Substitutions in a nanobody against pseudouridine synthase

The target is a pseudouridine synthase from Cellvibrionaceae.

Target sequence: MTAVLSILSAIETELKSTQLWSEQRPSDEALASSQPFCIDTLTLPQWIQFVLLERLKHMIKLDTPLPAQCGVAPMAEEYFKPTNDGQRLIALLNELDQVLSRQTTR

Starting nanobody, numbered sequentially rather than by an antibody scheme: QVKLEESGGGLVQAGGSLRLSCAASGSTSGIDSMGWFRQAPGKEREFVADINLGDGSTYYADSVKGRFTIYRDNYKNTVYLQMNSLKPEDTAVYYCNALIEFDLREYWGQGTQVTVSS

The predicted pose of the binder on its target:
């Protein structure tokens, strides 16, 4: 729980520091895309900001089980393939995917 | 798109039992988990129970542990909530929820009313 929140905070900071954080929220129609990752209406950084971060924080607030897997890191690898500047974000997303894997920590 | 249909709600006396069903149809191969939430009048929706469709792990809210059991049908995308030892405070609309793996899309049913009389 705390580890997930820390990673989400680091992802937010990284999006802001690399100028990938959007000041304007996408339309309700864009956010309601039925395509995986809203690939038809959002860039991947927008999806991370407005869907991933918000959804996971809300699930934590409601004390619901978090998803067993989140497939964002491979998507980010593909999105940033032509550039050199996505590697820290990809590492954070990989860390998130690892923490979200279901574990018995009792 | 995933469509969720709940059934099994109704009126029952305290101490009684009900079984809720939630059938998923449509593009169901990507569902990570299915579960139940409930909302009583004037209160926020709260988590009740969840089952992961990959490994079968189950999770329960403290208020229902030992009384409610969530389980699935392996051959259909249907989950059940067996509710035993029902109390008046369990009265609520129960909503089925499905979470899609990887991209976290959520789908909700229309809800089924459960009323527990004293």
């Amino acid at each position: 729980m705390t580890a997930v929140l820390s990673i989400l905070s680091a992802i937010e900071t990284e999006l802001k520091s690399t100028q990938l954080w959007s000041e304007q929220r996408p339309s309700d129609e864009a956010l309601a895309s039925s395509q995986p990752f809203c690939i038809d209406t959002l860039t991947l950084p927008q999806w991370i900001q407005f869907v991933l971060l918000e959804r996971l924080k809300h699930m934590i607030k409601l004390d619901t089980p978090l998803p067993a897997q989140c497939g964002v890191a491979p998507m980010a690898e593909e999105y940033f393939k032509p550039t050199n500047d996505g590697q820290r974000l990809i590492a954070l997303l990989n860390e998130l995917d690892q923490v979200l894997s279901r574990q018995t920590t009792r | 798109q995933v469509k969720l249909e709940e059934s099994g709600g109704g009126l029952v006396q305290a101490g009684g039992s009900l079984r809720l069903s939630c059938a998923a149809s449509g593009s169901t191969s990507g569902i990570d988990s299915m579960g139940w939430f409930r909302q009583a009048p004037g209160k926020e929706r709260e988590f009740v129970a969840d089952i992961n469709l990959g490994d079968g792990s189950t999770y329960y809210a403290d208020s229902v542990k030992g009384r409610f059991t969530i389980y699935r049908d392996n051959y259909k995308n249907t989950v059940y909530l067996q509710m035993n030892s029902l109390k008046p405070e369990d009265t609520a609309v129960y909503y089925c929820n499905a979470l899609i793996e990887f991209d976290l899309r959520e789908y909700w049913g229309q809800g089924t009313q459960v009323t527990v009389s004293s």

All structures and outcomes here are computed predictions, and none has been checked by experiment.

Q: Asp103, in the nanobody's CDR3 loop, rests against target Phe37 and hydrogen bonds to its backbone. What does Asp103Ile do to the starting design?

A: It is predicted to diminish binding, and no reliable bound arrangement emerges. Isoleucine's side chain cannot hydrogen bond, which probably costs the loop an anchor. The starting design remains the current lead.

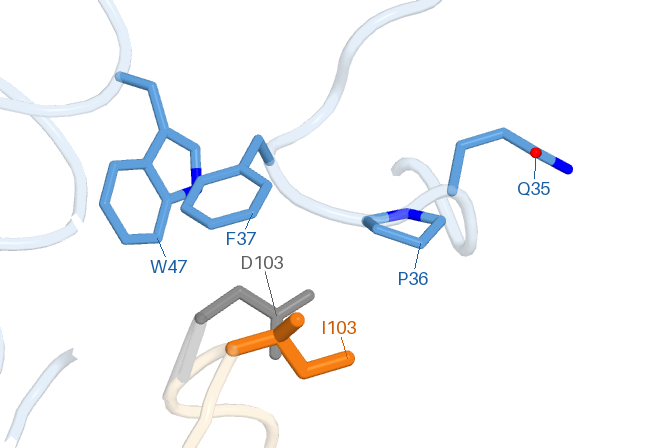
Asp103Ile near target Gln35, Pro36, Phe37 and Trp47, with the old side chain gray, the new one orange and target residues blue. Only one of the repeated predictions is pictured each time, with dashes for its possible hydrogen bonds; the text goes by what most predictions agree on, which may be fewer bonds.

Q: Binder Ser29, in CDR1, has no consistent contact with the target. How does Ser29Phe fare?

A: Predicted binding is essentially unchanged, so serine stays. The ring finds no lasting partner either, and seems too distant to matter.

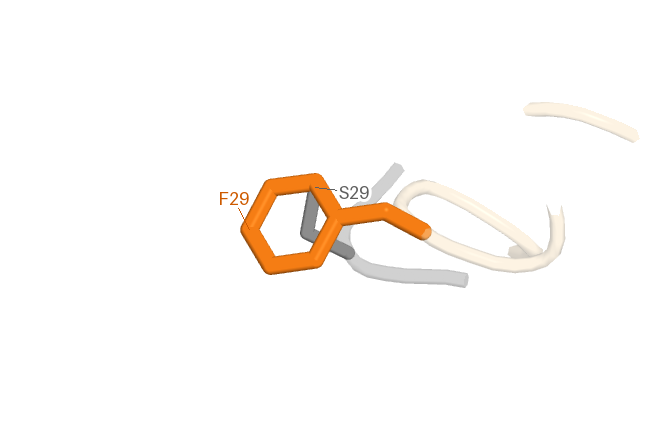
Ser29Phe, with no target residue near enough to draw.

Q: Binder Asn52, in CDR2, only grazes target Ala68. What follows from Asn52Lys?

A: The calculation favors it, and it becomes the current lead. Lysine hydrogen bonds to the backbone of target Leu66, plausibly because its longer side chain can carry an amino group that far.

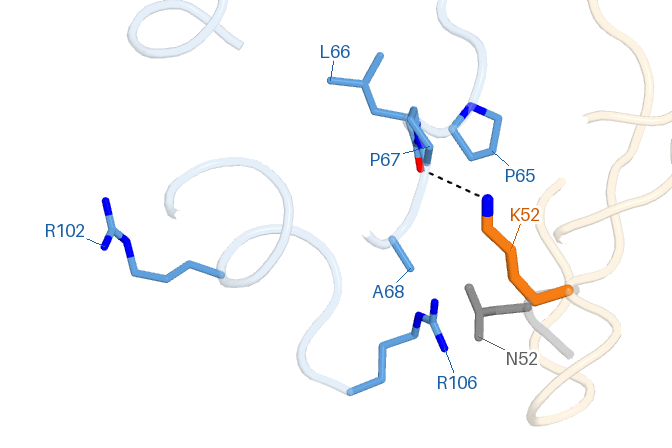
Asn52Lys near target Pro65, Leu66, Pro67 and Ala68.

Q: Binder Ser57, also in CDR2, makes no stable target contact. Does Ser57Gly matter?

A: The calculation is about neutral, and the substitution is not kept. Glycine makes no stable contact either, so little appears to be gained or lost.

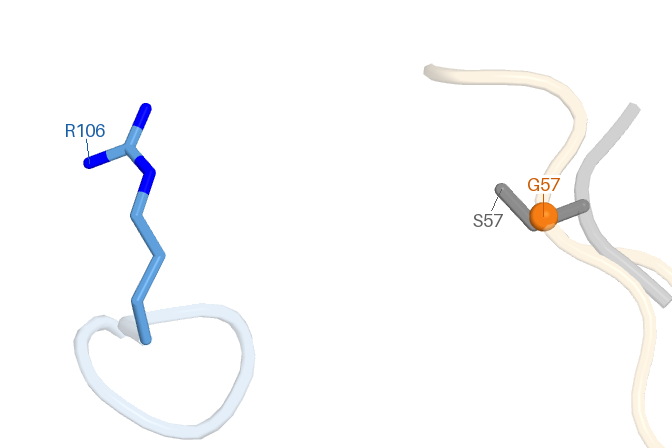
Ser57Gly near target Arg106.

Q: Binder Leu99, in CDR3, lies against target Met59 and Pro67. What happens with Leu99Phe?

A: It is predicted to boost binding greatly and joins Lys52 in the current lead. Phenylalanine touches the same residues, but its broad ring probably covers this nonpolar patch better. Binder Glu101 now meets target Pro67 and hydrogen bonds to the backbone of Ala68 and Gln69. Meanwhile, binder Lys52 loses its bond to target Leu66, and binder Phe102 leaves target Gln69.

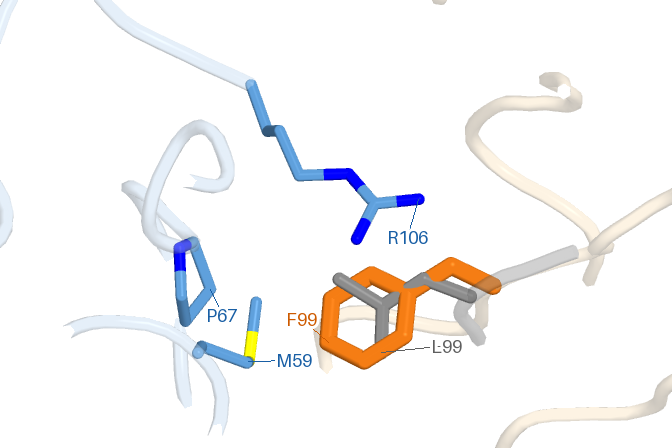
Leu99Phe beside target Met59 and Pro67.

Q: Binder Lys52 now touches target Arg106. In CDR3, Glu101 holds the target's Pro67 to Gln69 stretch, and Arg105 bonds to the backbone of target Ser34. How does Lys52Glu/Glu101Trp/Arg105Tyr compare?

A: This variant is strongly disfavored by the calculation, with no convincing placement on the target, and is dropped. Losing the positive charge at 105 may hurt, since such groups suit backbone oxygens, but no single substitution can be blamed.

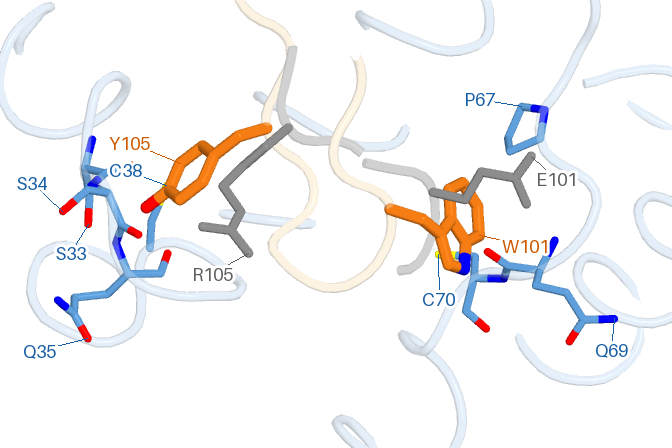
Glu101Trp and Arg105Tyr laid onto the earlier design's pose, near target Ser33, Ser34, Gln35, Pro67 and Gln69.

Q: Binder Tyr59, in CDR2, touches target Pro65 and Thr105, while Phe99 covers Met59 and Pro67. Binder Phe102, in CDR3, contacts target Phe37 and Gly71, pairing backbones with the latter. What about Tyr59Phe/Phe99Ala/Phe102Ile?

A: Predicted binding diminishes, so the current lead stands. Binder Phe59 keeps only Pro65, Ala99 loses its hold, and Ile102 retains just the backbone bond. Binder Glu101 also loses its bond to target Gln69, and binder Leu104 parts from target Cys70. Reduced nonpolar coverage is a likely cause, though the effects cannot be separated.

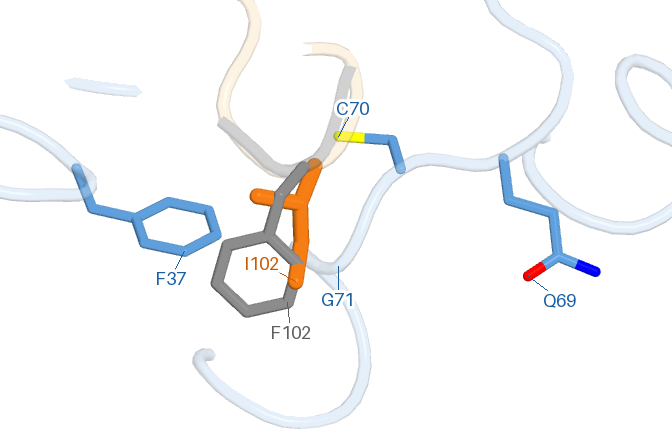
Phe102Ile near target Phe37, Gln69, Cys70 and Gly71.

Q: Binder Leu104, in CDR3, nestles among target Trp47, Leu52, Leu56, Pro67 and Cys70, and its backbone hydrogen bonds to Arg55. How is Leu104Ile judged?

A: The calculation disfavors it, and leucine stays. Isoleucine keeps the hydrogen bond and leans on target Arg55, but no longer reaches Leu52 or Leu56. Branching closer to the backbone apparently makes it a poorer fit for this pocket, despite its equal size.

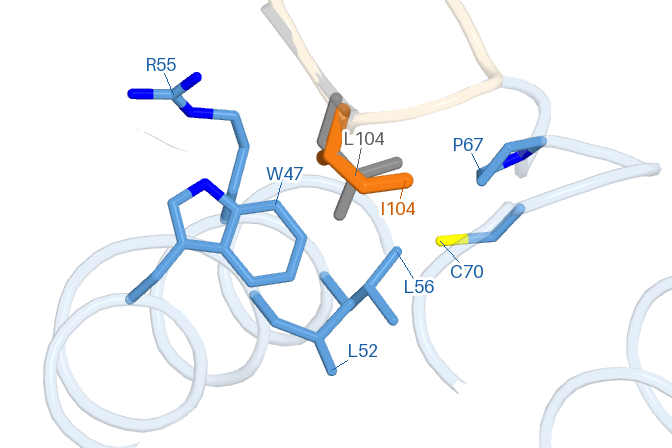
Leu104Ile among target Trp47, Leu52, Arg55, Leu56, Pro67 and Cys70.

Q: Binder Asp50, in CDR2, has no persistent contact in the current lead, while Phe99 and Leu104 occupy their nonpolar sites. What comes of Asp50Thr/Phe99Lys/Leu104Ile?

A: Binding is predicted to diminish sharply, no dependable complex is modelled, and the variant is discarded. Ile104 was already disfavored alone. A charged lysine against target Met59 and Pro67 may add to the cost, while the part played by Thr50 is unknown.

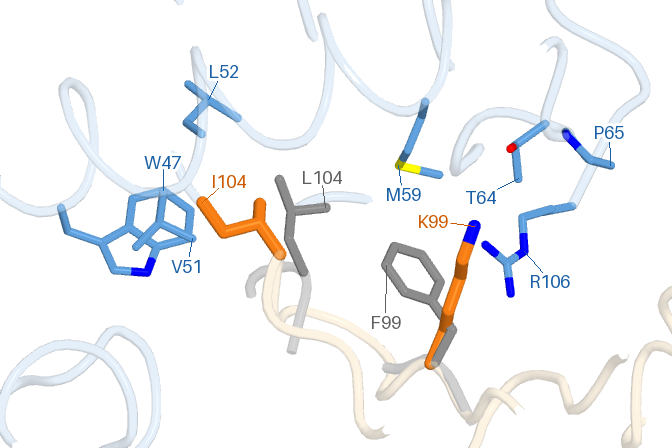
Leu104Ile and Phe99Lys laid onto the earlier design's pose, near target Trp47, Val51, Leu52 and Met59.

Q: Binder Lys52 still touches target Arg106, Glu101 lies along Pro67 to Gln69, and Arg105 bonds to Ser34. What is the effect of Lys52Asn/Glu101Trp/Arg105Lys?

A: It is predicted to boost binding, making a new current lead with Phe99, Trp101, Lys105 and the original Asn52. That asparagine has no regular contact. Tryptophan lies across target Pro67, Ala68 and Gln69, trading hydrogen bonds for broad packing. Lysine touches target Ser34 and bonds to the backbone of Ser33 and Gln35. Either new fit could explain the gain. Trp101 also appeared with Glu52 and Tyr105, so that earlier loss probably depended on those companions.

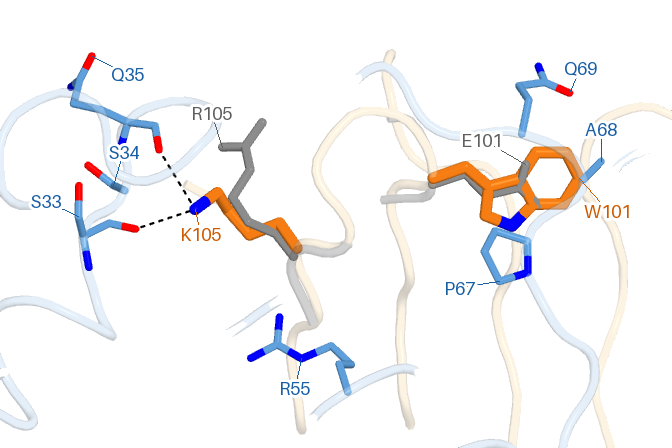
Glu101Trp and Arg105Lys near target Ser33, Ser34, Gln35, Pro67, Ala68 and Gln69.

Q: Binder Tyr59 sits on target Pro65, Phe99 on Met59 and Pro67, and Phe102 on Phe37 and Gly71. How does Tyr59Arg/Phe99Gly/Phe102Leu perform?

A: The calculation heavily disfavors it, leaving the current lead in place. Binder Arg59 keeps Pro65 and adds a bond to the backbone of target Leu66. Leu102 keeps target Phe37 and the backbone pairing but no longer packs against Gly71. Gly99 loses its contacts, and binder Asp50, which had been touching target Pro65, lets go. The uncovered patch at Met59 is a plausible contributor.

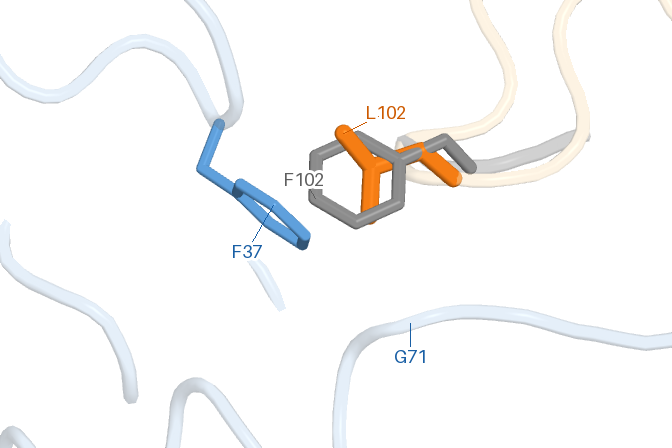
Phe102Leu beside target Phe37 and Gly71.

Q: With binder Phe99 covering target Met59 and Pro67, what does Phe99Pro do by itself?

A: A large drop in binding is predicted, and phenylalanine is retained. Proline holds neither partner, and binder Leu104 slips away from target Leu56. Its short ring probably cannot span the patch and may also distort the start of CDR3.

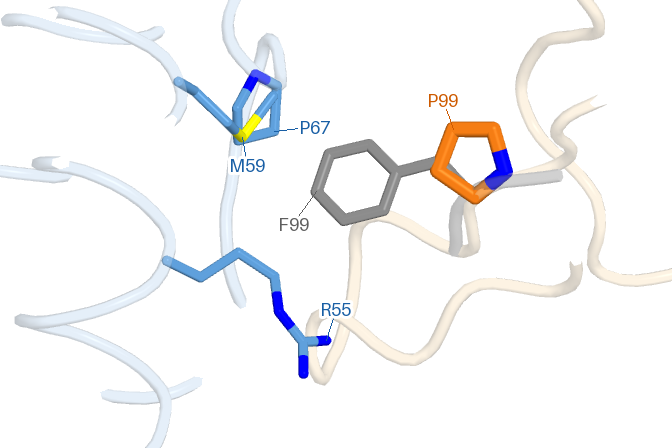
Phe99Pro near target Arg55, Met59 and Pro67.

Q: Binder Phe102 contacts target Phe37 and Gly71, Asp103 bonds to the Phe37 backbone, and Leu104 fills the pocket by Trp47. What results from Phe102Tyr/Asp103Glu/Leu104Pro?

A: The variant is strongly disfavored by the calculation, lacks a trustworthy binding mode, and is set aside. Even similar residues may misfit here, and proline restricts the backbone while offering less to the pocket. These explanations are tentative.

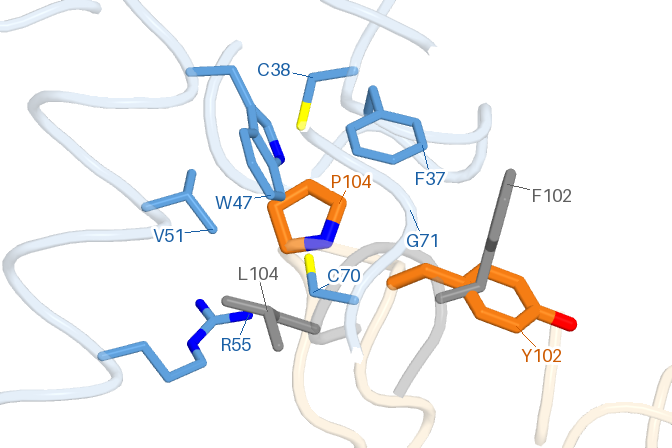
Leu104Pro and Phe102Tyr laid onto the earlier design's pose, near target Phe37, Trp47, Arg55, Cys70 and Gly71.

Q: Starting from those same contacts, how does Phe102Trp/Asp103Val/Leu104Val fare?

A: It is predicted to diminish binding greatly, with no well-defined complex, so the current lead holds. Valine cannot supply a side-chain hydrogen bond at 103 and likely underfills the pocket at 104, while tryptophan may crowd its site. Their shares are unresolved.

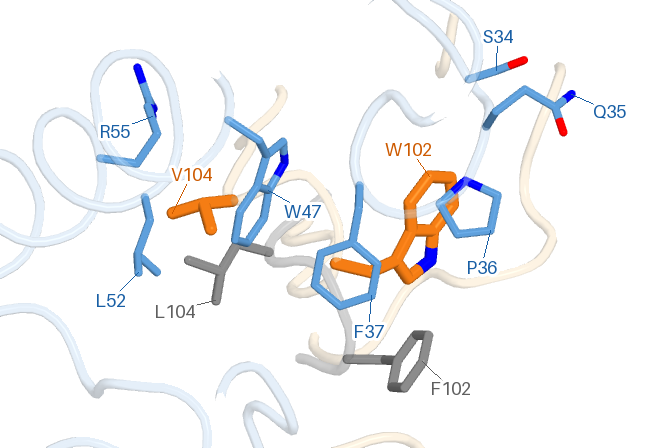
Leu104Val and Phe102Trp near target Pro36, Phe37, Trp47, Leu52 and Arg55.

Q: Binder Asp103 still touches target Phe37 and bonds to its backbone. What does Asp103Ser bring?

A: It is disfavored by a wide margin in the calculation, and aspartate stays. Serine touches target Pro36 and Phe37 and pairs backbones with Cys70, and binder Leu104 gains contact with target Arg55. However, the Phe37 bond disappears, as do the bonds from binder Phe102 to target Gly71 and binder Lys105 to target Gln35. Binder Glu44 also loses its salt bridge with target Lys61. Aspartate seems to position the whole loop.

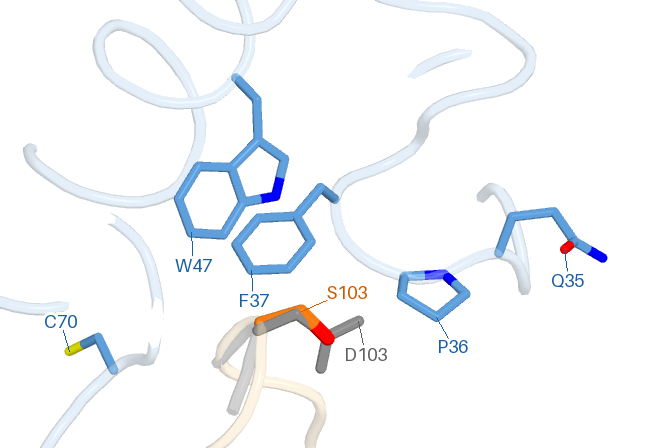
Asp103Ser near target Gln35, Pro36, Phe37, Trp47 and Cys70.

Q: Binder Phe99 covers target Met59 and Pro67, Asp103 bonds to Phe37, and Leu104 sits in its pocket. What is the verdict on Phe99Leu/Asp103Met/Leu104Glu?

A: Predicted binding diminishes steeply, no credible complex forms, and the variant is not adopted. It undoes the favored Phe99, removes the aspartate and offers a charge to a nonpolar pocket, any of which could contribute.

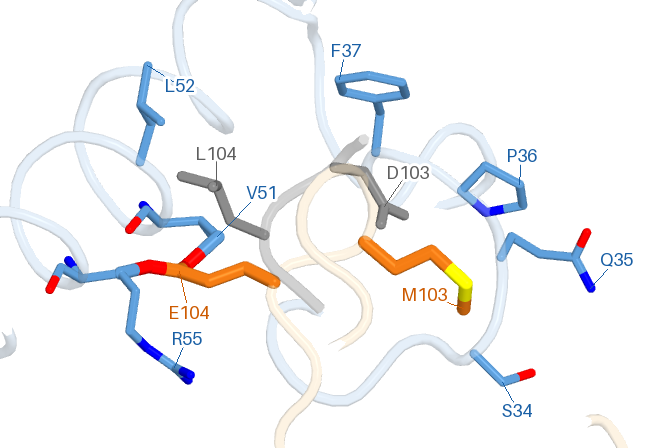
Leu104Glu and Asp103Met near target Pro36, Phe37, Val51, Leu52 and Arg55.

The best design overall is Leu99Phe/Glu101Trp/Arg105Lys. It is strongly favored over the start by the calculation, and its interface is predicted with confidence.

Final sequence: QVKLEESGGGLVQAGGSLRLSCAASGSTSGIDSMGWFRQAPGKEREFVADINLGDGSTYYADSVKGRFTIYRDNYKNTVYLQMNSLKPEDTAVYYCNAFIWFDLKEYWGQGTQVTVSS

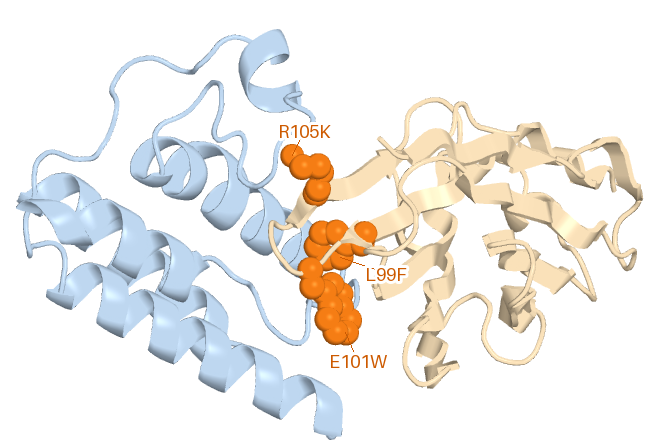
The final complex, with the target pale blue, the binder pale orange and side chains that differ from the start as orange spheres.

The predictions favor an interface carried mainly by CDR3. The best-supported choices are phenylalanine at binder position 99 over target Met59 and Pro67, aspartate at 103 for the backbone of target Phe37, and leucine at 104 in the pocket of target Trp47, Leu52 and Leu56. Trp101 along target Pro67 to Gln69 and Lys105 by target Ser33 to Gln35 are favored as part of a combination. Phe102, against target Phe37 and Gly71, looks worth keeping, though it was never changed alone.

Around this core, binder Phe37, Phe47, Asp50 and Tyr59 cover target Thr64 and Pro65, and binder Glu44 and Glu106 form salt bridges with target Lys61 and Arg55, respectively. The substitutions at 29 and 57 made little difference. The predictions argue against small or charged residues at 99, replacing the aspartate at 103, and reshaping or charging the side chain at 104.